Researcher: This site mixes charged and polar side chains with small hydrophobic patches, so a binder has to cover the nonpolar surface while leaving the buried polar groups with partners. The target is a bacterial peptidase A2 domain-containing protein, possibly just one domain of it, and the binder is a nanobody. Both chains are numbered sequentially as shown.

Target: MGRVRTDIKVNGKKCWTLFDSGAENTYVRQEVACPLSPQKLPKTIKSHLGGKAHKITHSCRLDAIVEGKWVMVDAYIIDEIGFDKKKRQPYDILFGARAMQQWGMELNLKKEKVELPYYPEEFMEF

Starting nanobody: EVQLVESGGGVVQPGGSLRLSCVASRIGYRLNWVAWYRQTPGNQRDWLATIFSDGIANYADSVKGRFTVSRDNAKNTVYLQMNSLRPEDTALYYCRDLTRDYWGQGTLVTVSS

Predicted complex (target, then binder):
Amino acid sequence: MGRVRTDIKVNGKKCWTLFDSGAENTYVRQEVACPLSPQKLPKTIKSHLGGKAHKITHSCRLDAIVEGKWVMVDAYIIDEIGFDKKKRQPYDILFGARAMQQWGMELNLKKEKVELPYYPEEFMEF
Amino acid sequence: EVQLVESGGGVVQPGGSLRLSCVASRIGYRLNWVAWYRQTPGNQRDWLATIFSDGIANYADSVKGRFTVSRDNAKNTVYLQMNSLRPEDTALYYCRDLTRDYWGQGTLVTVSS
């Protein structure tokens, strides 16, 4: 699929975010994650990201505003995600496909935007 | 208002060891997650290691097996033990508290024959 880069808000702070439909999970860079009430995982997990293995020992709940809409996702805390050469800064968040599907998100590559056409305004549990 | 203070830098021969320390300038400020970085002239700061409040540590591949980060919570101090030092480890070394994004001024490590 594709990639879109944009700021999202986490606790009122802008976080430079890579939305990547090719990644299943969502990750938060360790330099950003400390105030997000991180929790130790019951076991260490390996994640292969950016051609490299990463040791994952902690997770957090990510509450974010994406295009004006609140979302919540489980995120793994990772040492590094990657560097945006054009913007000359690291990615703070990698927003994965599972979270995008959960919150009805689609990537508009032409406009370089995240859209939420299927955002769940209510949950129907019949 | 809070600054971190690194110490323990100096000149050492290749293959040598140094231990760096990181403390907070204000009495009563408890260090949380602490990360170590280094910087060479003309380059951005490179992440080396992070120690979490529970004592678990992560390392960059470039230093894994040679550097060890540790903490002594009773002394409110974080350490970076650097072994098997190489000339390419010559840099200004910084610690950073990730809760409030506080940095130190850096301590210089020079590895030369």

Modeller: Every structure and binding outcome here is a prediction from modelled complexes, with nothing measured. Each design is compared with the reference, the best design so far, which to begin with is the starting nanobody.

Researcher: In the binder's CDR1, W33 lies against the target's A33, C34, P38 and I77. What does W to F at position 33 do?

Modeller: Predicted affinity decreases. The complex has no reliable placement, so new contacts cannot be read from it. Phenylalanine is still aromatic, but its smaller ring probably covers less of this hydrophobic patch.

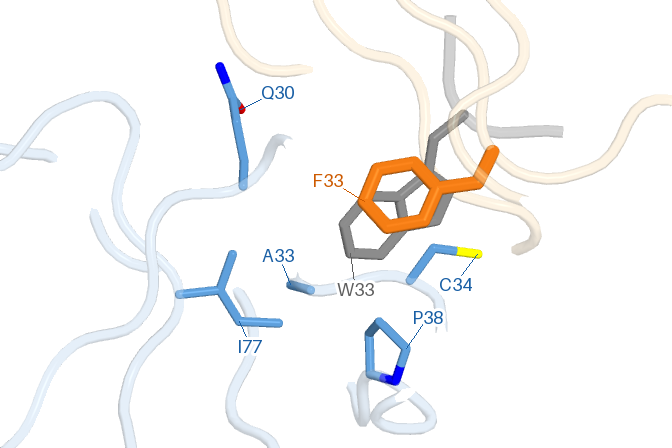
W to F at position 33 near the target's Q30, A33, C34, P38 and I77, with the old side chain gray, the new one orange and target residues blue. Dashes in these pictures mark polar contacts in a single prediction; the description keeps to bonds found in a majority of the models.

Researcher: D54 in CDR2 hydrogen bonds to the target's H58. How does D to S at position 54 fare?

Modeller: It underperforms badly in silico, and its binding geometry is uncertain. Serine can hydrogen bond, but it is shorter and uncharged, so it may be a poor substitute for the carboxylate facing that histidine.

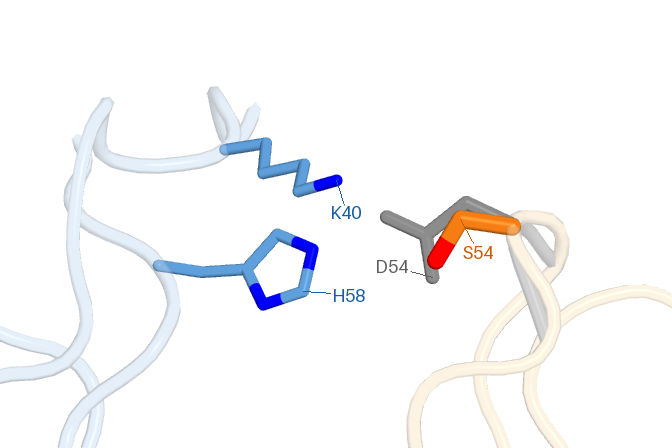
D to S at position 54, overlaid on the reference pose, with the target's K40 and H58.

Researcher: A57 in CDR2 makes a backbone hydrogen bond to the target's K55. What about A to W at position 57?

Modeller: Predicted affinity decreases, with no dependable pose. Tryptophan has the same backbone groups, so the old contact does not explain the loss. The bulky ring might disturb the local conformation.

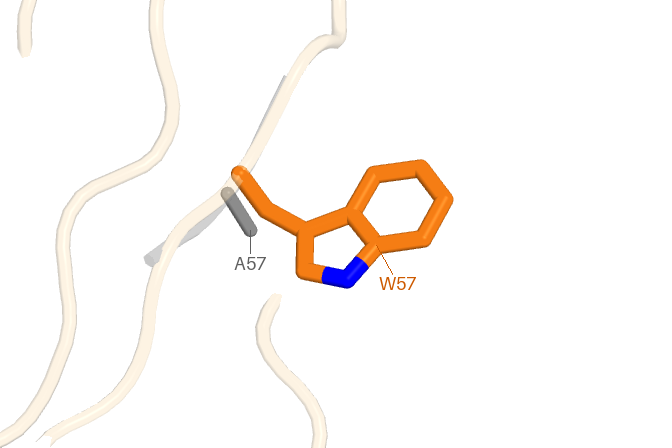
A to W at position 57, with no target residue near enough to be drawn.

Researcher: I56, also in CDR2, rests on the target's K40, T57 and H58. And I to R at position 56?

Modeller: Here predicted affinity decreases sharply, and the model cannot place the binder with confidence. A long, positively charged side chain beside the target's K40 probably brings both crowding and repulsion.

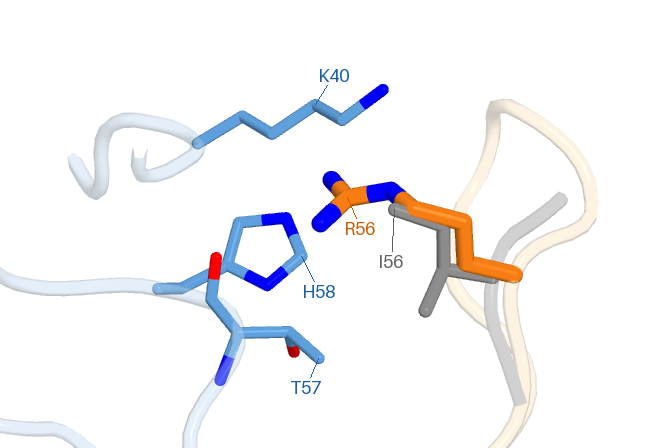
I to R at position 56, overlaid on the reference pose, with the target's K40, T57 and H58.

Researcher: T50 in CDR2 hydrogen bonds to the target's Q30. What happens with T to I at position 50?

Modeller: This design outperforms in silico and becomes the reference. I50 packs against Q30 in place of the hydrogen bond. Elsewhere, the binder's N58 loses its hydrogen bond to the backbone of the target's K55, and the binder's R96 no longer touches the target's E31 or sits near the like-charged R29. Snugger packing may account for the gain, though relief of that repulsion could contribute.

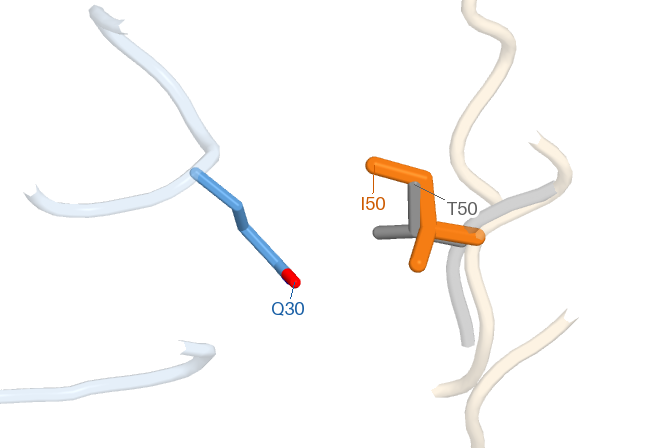
T to I at position 50, with the target's Q30.

Researcher: With I50 in place, N58 in CDR2 still leans on the target's K55. How does N to L at position 58 compare?

Modeller: It underperforms by a wide margin in silico, without a trustworthy pose. Leucine is similar in size but differs in shape and has no polar groups, which may suit these polar surroundings poorly.

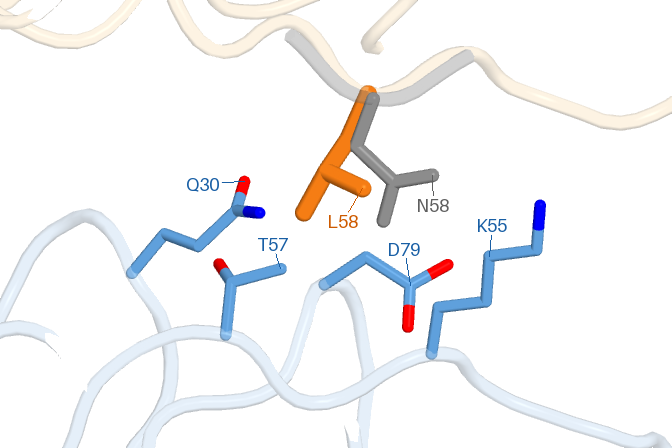
N to L at position 58, with the target's Q30, K55, T57 and D79.

Researcher: Back to I56, which contacts the target's K40, T57 and H58. What does I to T at position 56 give?

Modeller: Predicted affinity increases, and the reference now carries both I50 and T56. Threonine stays against T57 and H58 while hydrogen bonding to K40, and the binder's R96 regains contact with the target's E31. The likely advantage is that threonine keeps isoleucine's compact branching and offers the lysine a polar partner, without the length or charge of arginine.

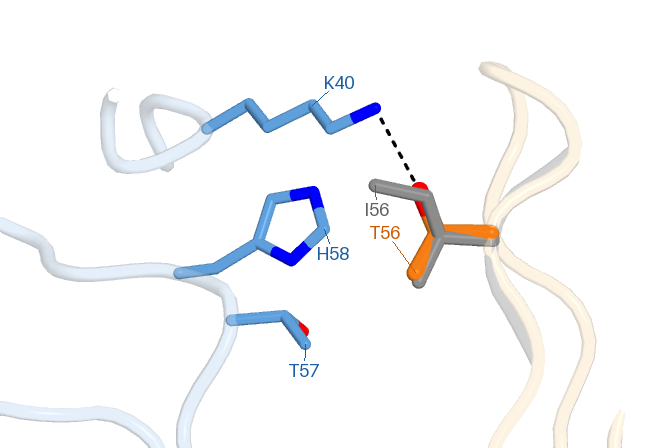
I to T at position 56, with the target's K40, T57 and H58.

Researcher: N32 in CDR1 only grazes the target's C34. What comes of N to R at position 32?

Modeller: Predicted affinity is essentially unchanged, so the reference stays. R32 makes no consistent contact with the target, which suggests that this position at the rim has room for a long side chain but little use for it.

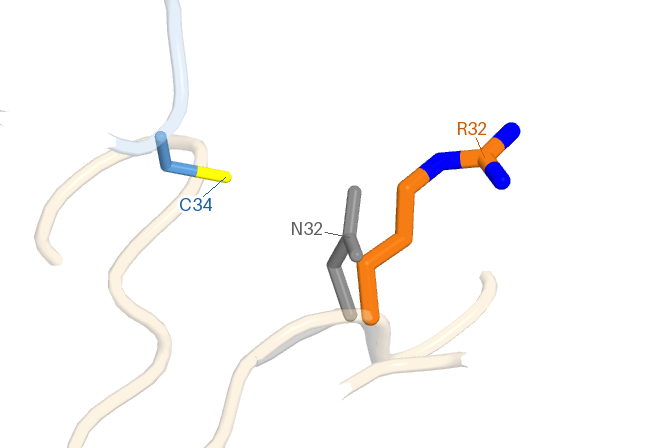
N to R at position 32, with the target's C34.

Researcher: I50 sits against the target's Q30. How about I to M at position 50?

Modeller: That swap underperforms in silico. M50 still touches Q30. The binder's N58 gains a hydrogen bond to Q30 but leaves the target's K55, and the binder's R96 trades its packing on the target's E31 for a salt bridge. Those new polar contacts do not yield a net gain. Flexible methionine may simply fit less well than compact, branched isoleucine.

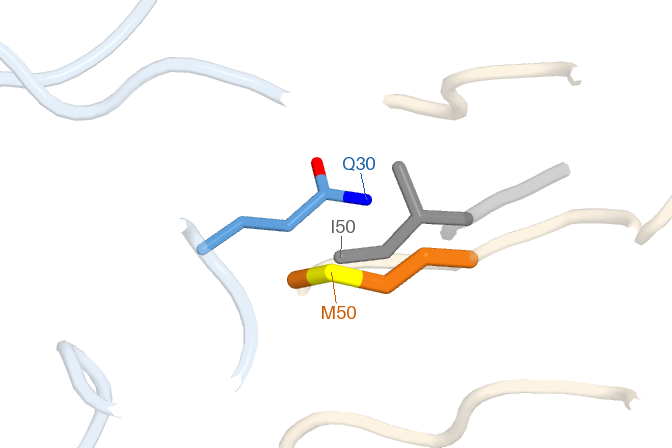
I to M at position 50, with the target's Q30.

Researcher: In the reference, N58 lies along the target's K55. What is the result of N to E at position 58?

Modeller: A steep decrease in predicted affinity, and the pose becomes unreliable. An acid beside a lysine looks attractive, but glutamate is longer and costly to bury, and the target's acidic D79 is also in the area. Together with leucine, this suggests a preference for a small, neutral, polar side chain.

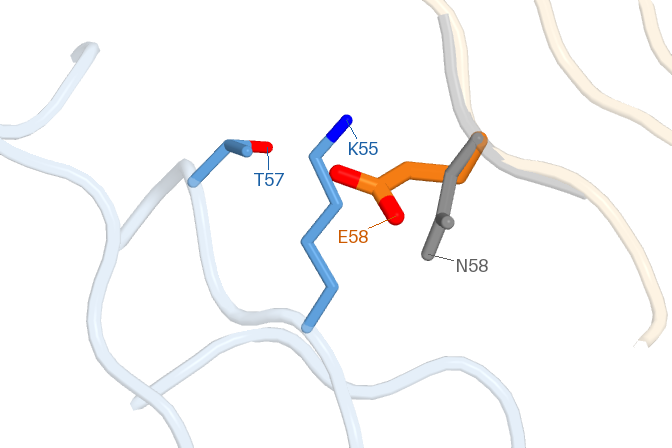
N to E at position 58, overlaid on the reference pose, with the target's K55 and T57.

Researcher: In CDR3, L98 is in contact with the target's E31. What does L to R at position 98 do?

Modeller: Predicted affinity decreases substantially. No well-defined complex emerges, so there is no evidence of a salt bridge to E31. Leucine probably fits against the nonpolar part of the glutamate, in a space poorly suited to a long, charged group.

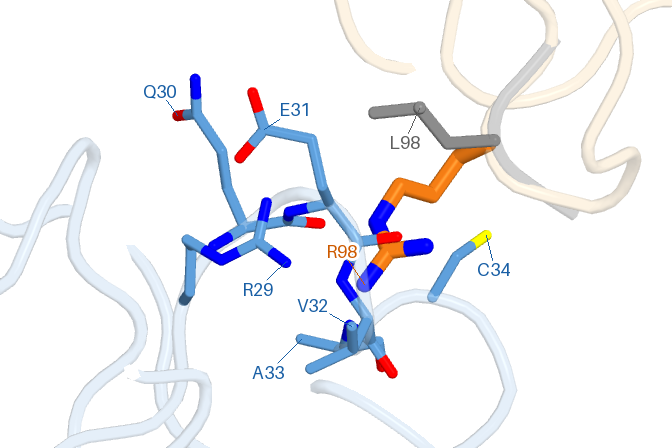
L to R at position 98, overlaid on the reference pose, with the target's R29, Q30, E31, V32, A33 and C34.

Researcher: F52 in CDR2 lies against the target's H58. And F to Q at position 52?

Modeller: The design heavily underperforms in silico, leaving the binder's placement in doubt. A flexible amide probably cannot replace the broad, flat surface that the phenyl ring offers the histidine.

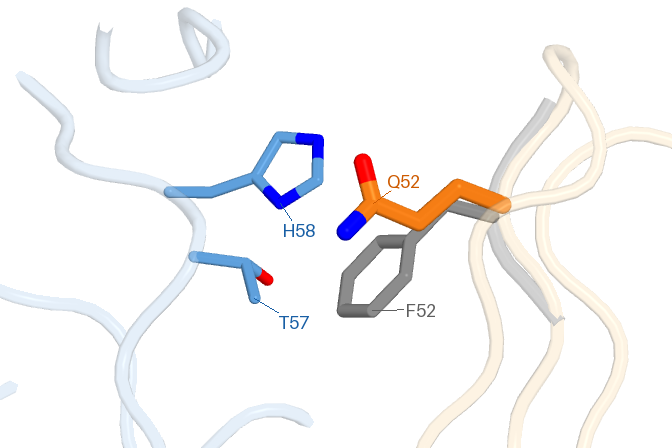
F to Q at position 52, overlaid on the reference pose, with the target's T57 and H58.

Researcher: Returning to L98 and its contact with the target's E31, how does L to T at position 98 fare?

Modeller: Predicted affinity decreases steeply, with no credible pose to inspect. Threonine is smaller than leucine and arginine is larger, but both are more polar. The position seems to need a hydrophobic side chain of about leucine's size.

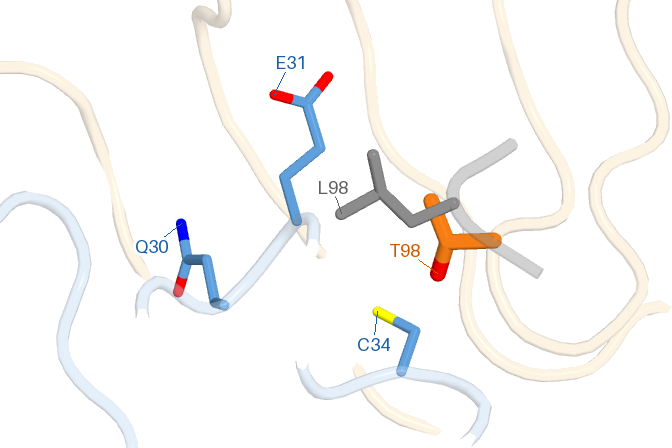
L to T at position 98, with the target's Q30, E31 and C34.

Researcher: Take F52 again, with its ring on the target's H58. What about F to N at position 52?

Modeller: It underperforms severely in silico, and its docking is uncertain. Amides of either length fare poorly, which points to the ring's bulk and nonpolar surface mattering more than a possible hydrogen bond.

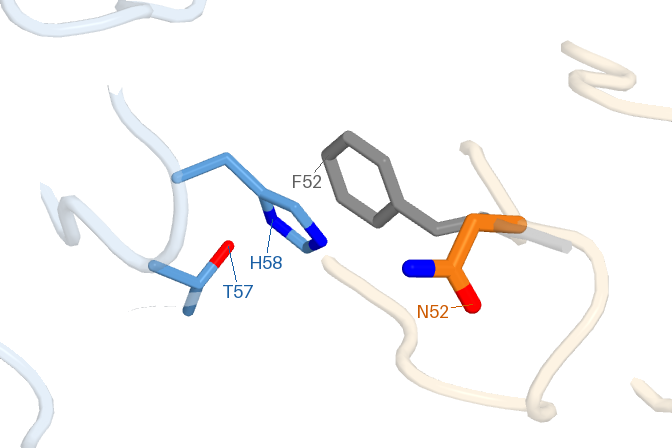
F to N at position 52, overlaid on the reference pose, with the target's T57 and H58.

Researcher: D54 still hydrogen bonds to the target's H58. What happens with D to R at position 54?

Modeller: There is a large decrease in predicted affinity, and no firm pose. Arginine puts a positive charge near the target's K40, but neutral serine also does badly, so the common cause is probably the loss of the carboxylate.

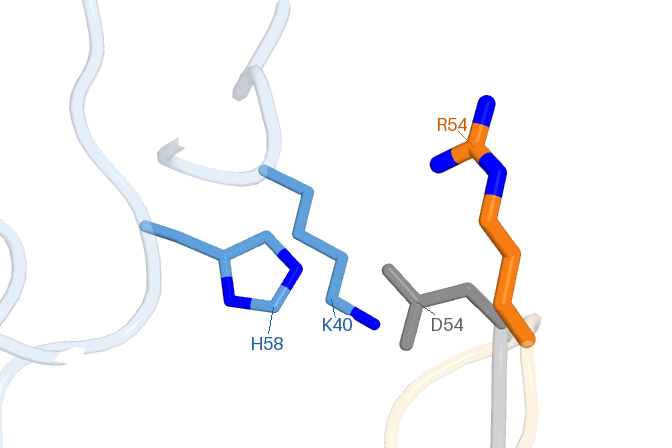
D to R at position 54, overlaid on the reference pose, with the target's K40 and H58.

Researcher: T99 in CDR3 just brushes the target's C34. How does T to G at position 99 compare?

Modeller: Predicted affinity increases greatly, and G99 joins I50 and T56 in the reference. Glycine has only the same marginal contact with C34, so the contacts do not explain the gain. It might let this short loop adopt a more favorable backbone shape, but that is conjecture.

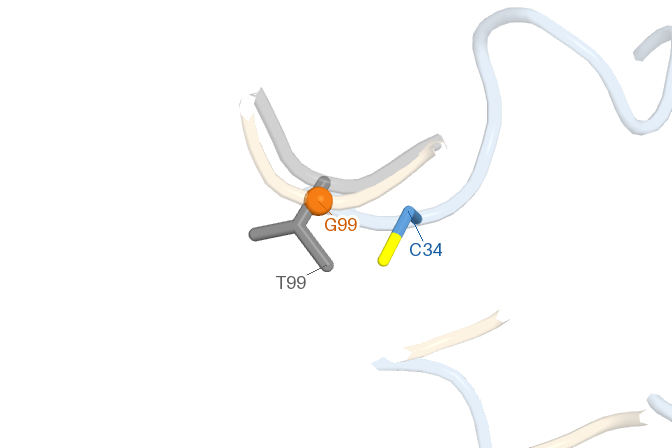
T to G at position 99, with the target's C34.

Researcher: N32 remains at the edge of the target's C34. What does N to D at position 32 give?

Modeller: It performs about level with the reference in silico and is not kept. D32 sits more fully against C34, with no evident benefit. Since arginine also makes little difference, charge here seems unimportant.

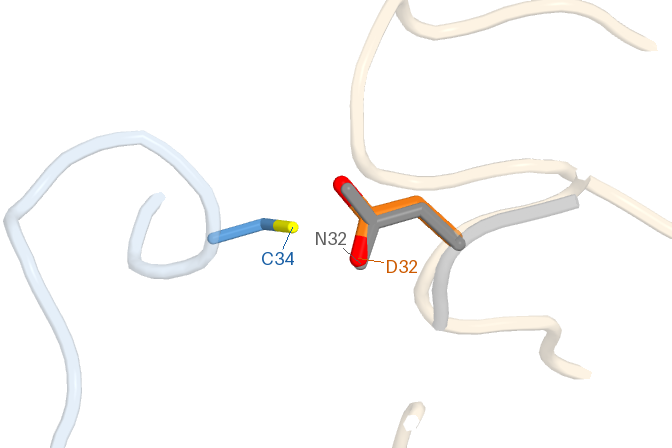
N to D at position 32, with the target's C34.

Researcher: Which design is the best overall?

Modeller: The one combining T to I at position 50, I to T at position 56 and T to G at position 99. It far outperforms the starting nanobody in silico, and its interface is modelled with confidence.

Final nanobody: EVQLVESGGGVVQPGGSLRLSCVASRIGYRLNWVAWYRQTPGNQRDWLAIIFSDGTANYADSVKGRFTVSRDNAKNTVYLQMNSLRPEDTALYYCRDLGRDYWGQGTLVTVSS

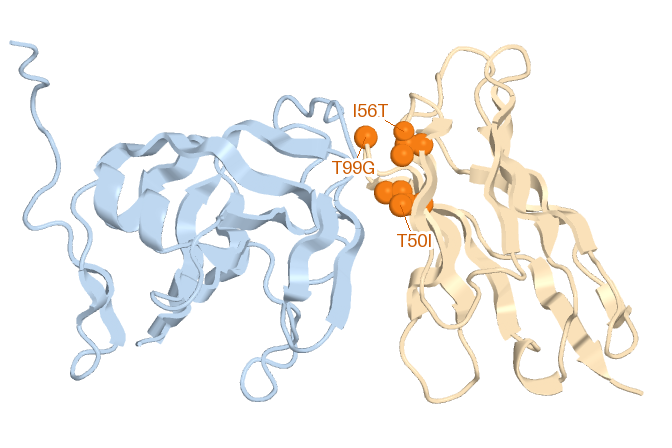
The whole final complex, with the target pale blue, the binder pale orange and the side chains that differ from the start shown as orange spheres.

Researcher: So what does this target want from a binder?

Modeller: The predictions favor a large aromatic at binder position 33, where tryptophan covers the target's A33, C34 and P38. In CDR2 they favor the ring of F52 and the carboxylate of D54 on the target's H58, with a small, polar T56 hydrogen bonding to the target's K40. Compact, branched I50 suits the target's Q30, while small A57 and neutral N58 suit its K55. In CDR3 they favor hydrophobic L98 against the target's E31, and glycine at position 99 for reasons that remain unclear.

The framework contributes too, with Y37 hydrogen bonding to the target's E31 and W47 resting on its Q30 and D79, although no swap tests either. Binder position 32 tolerates either charge.

The predictions argue against shrinking W33, putting bulk at position 57, or making F52 or L98 polar. They also disfavor methionine at position 50, replacing D54 or N58, and placing arginine near the target's K40. Adding a charge just because the target has the opposite one nearby is a poor guide here, since the modelled interface appears to depend more on side chains whose size and polarity fit each spot.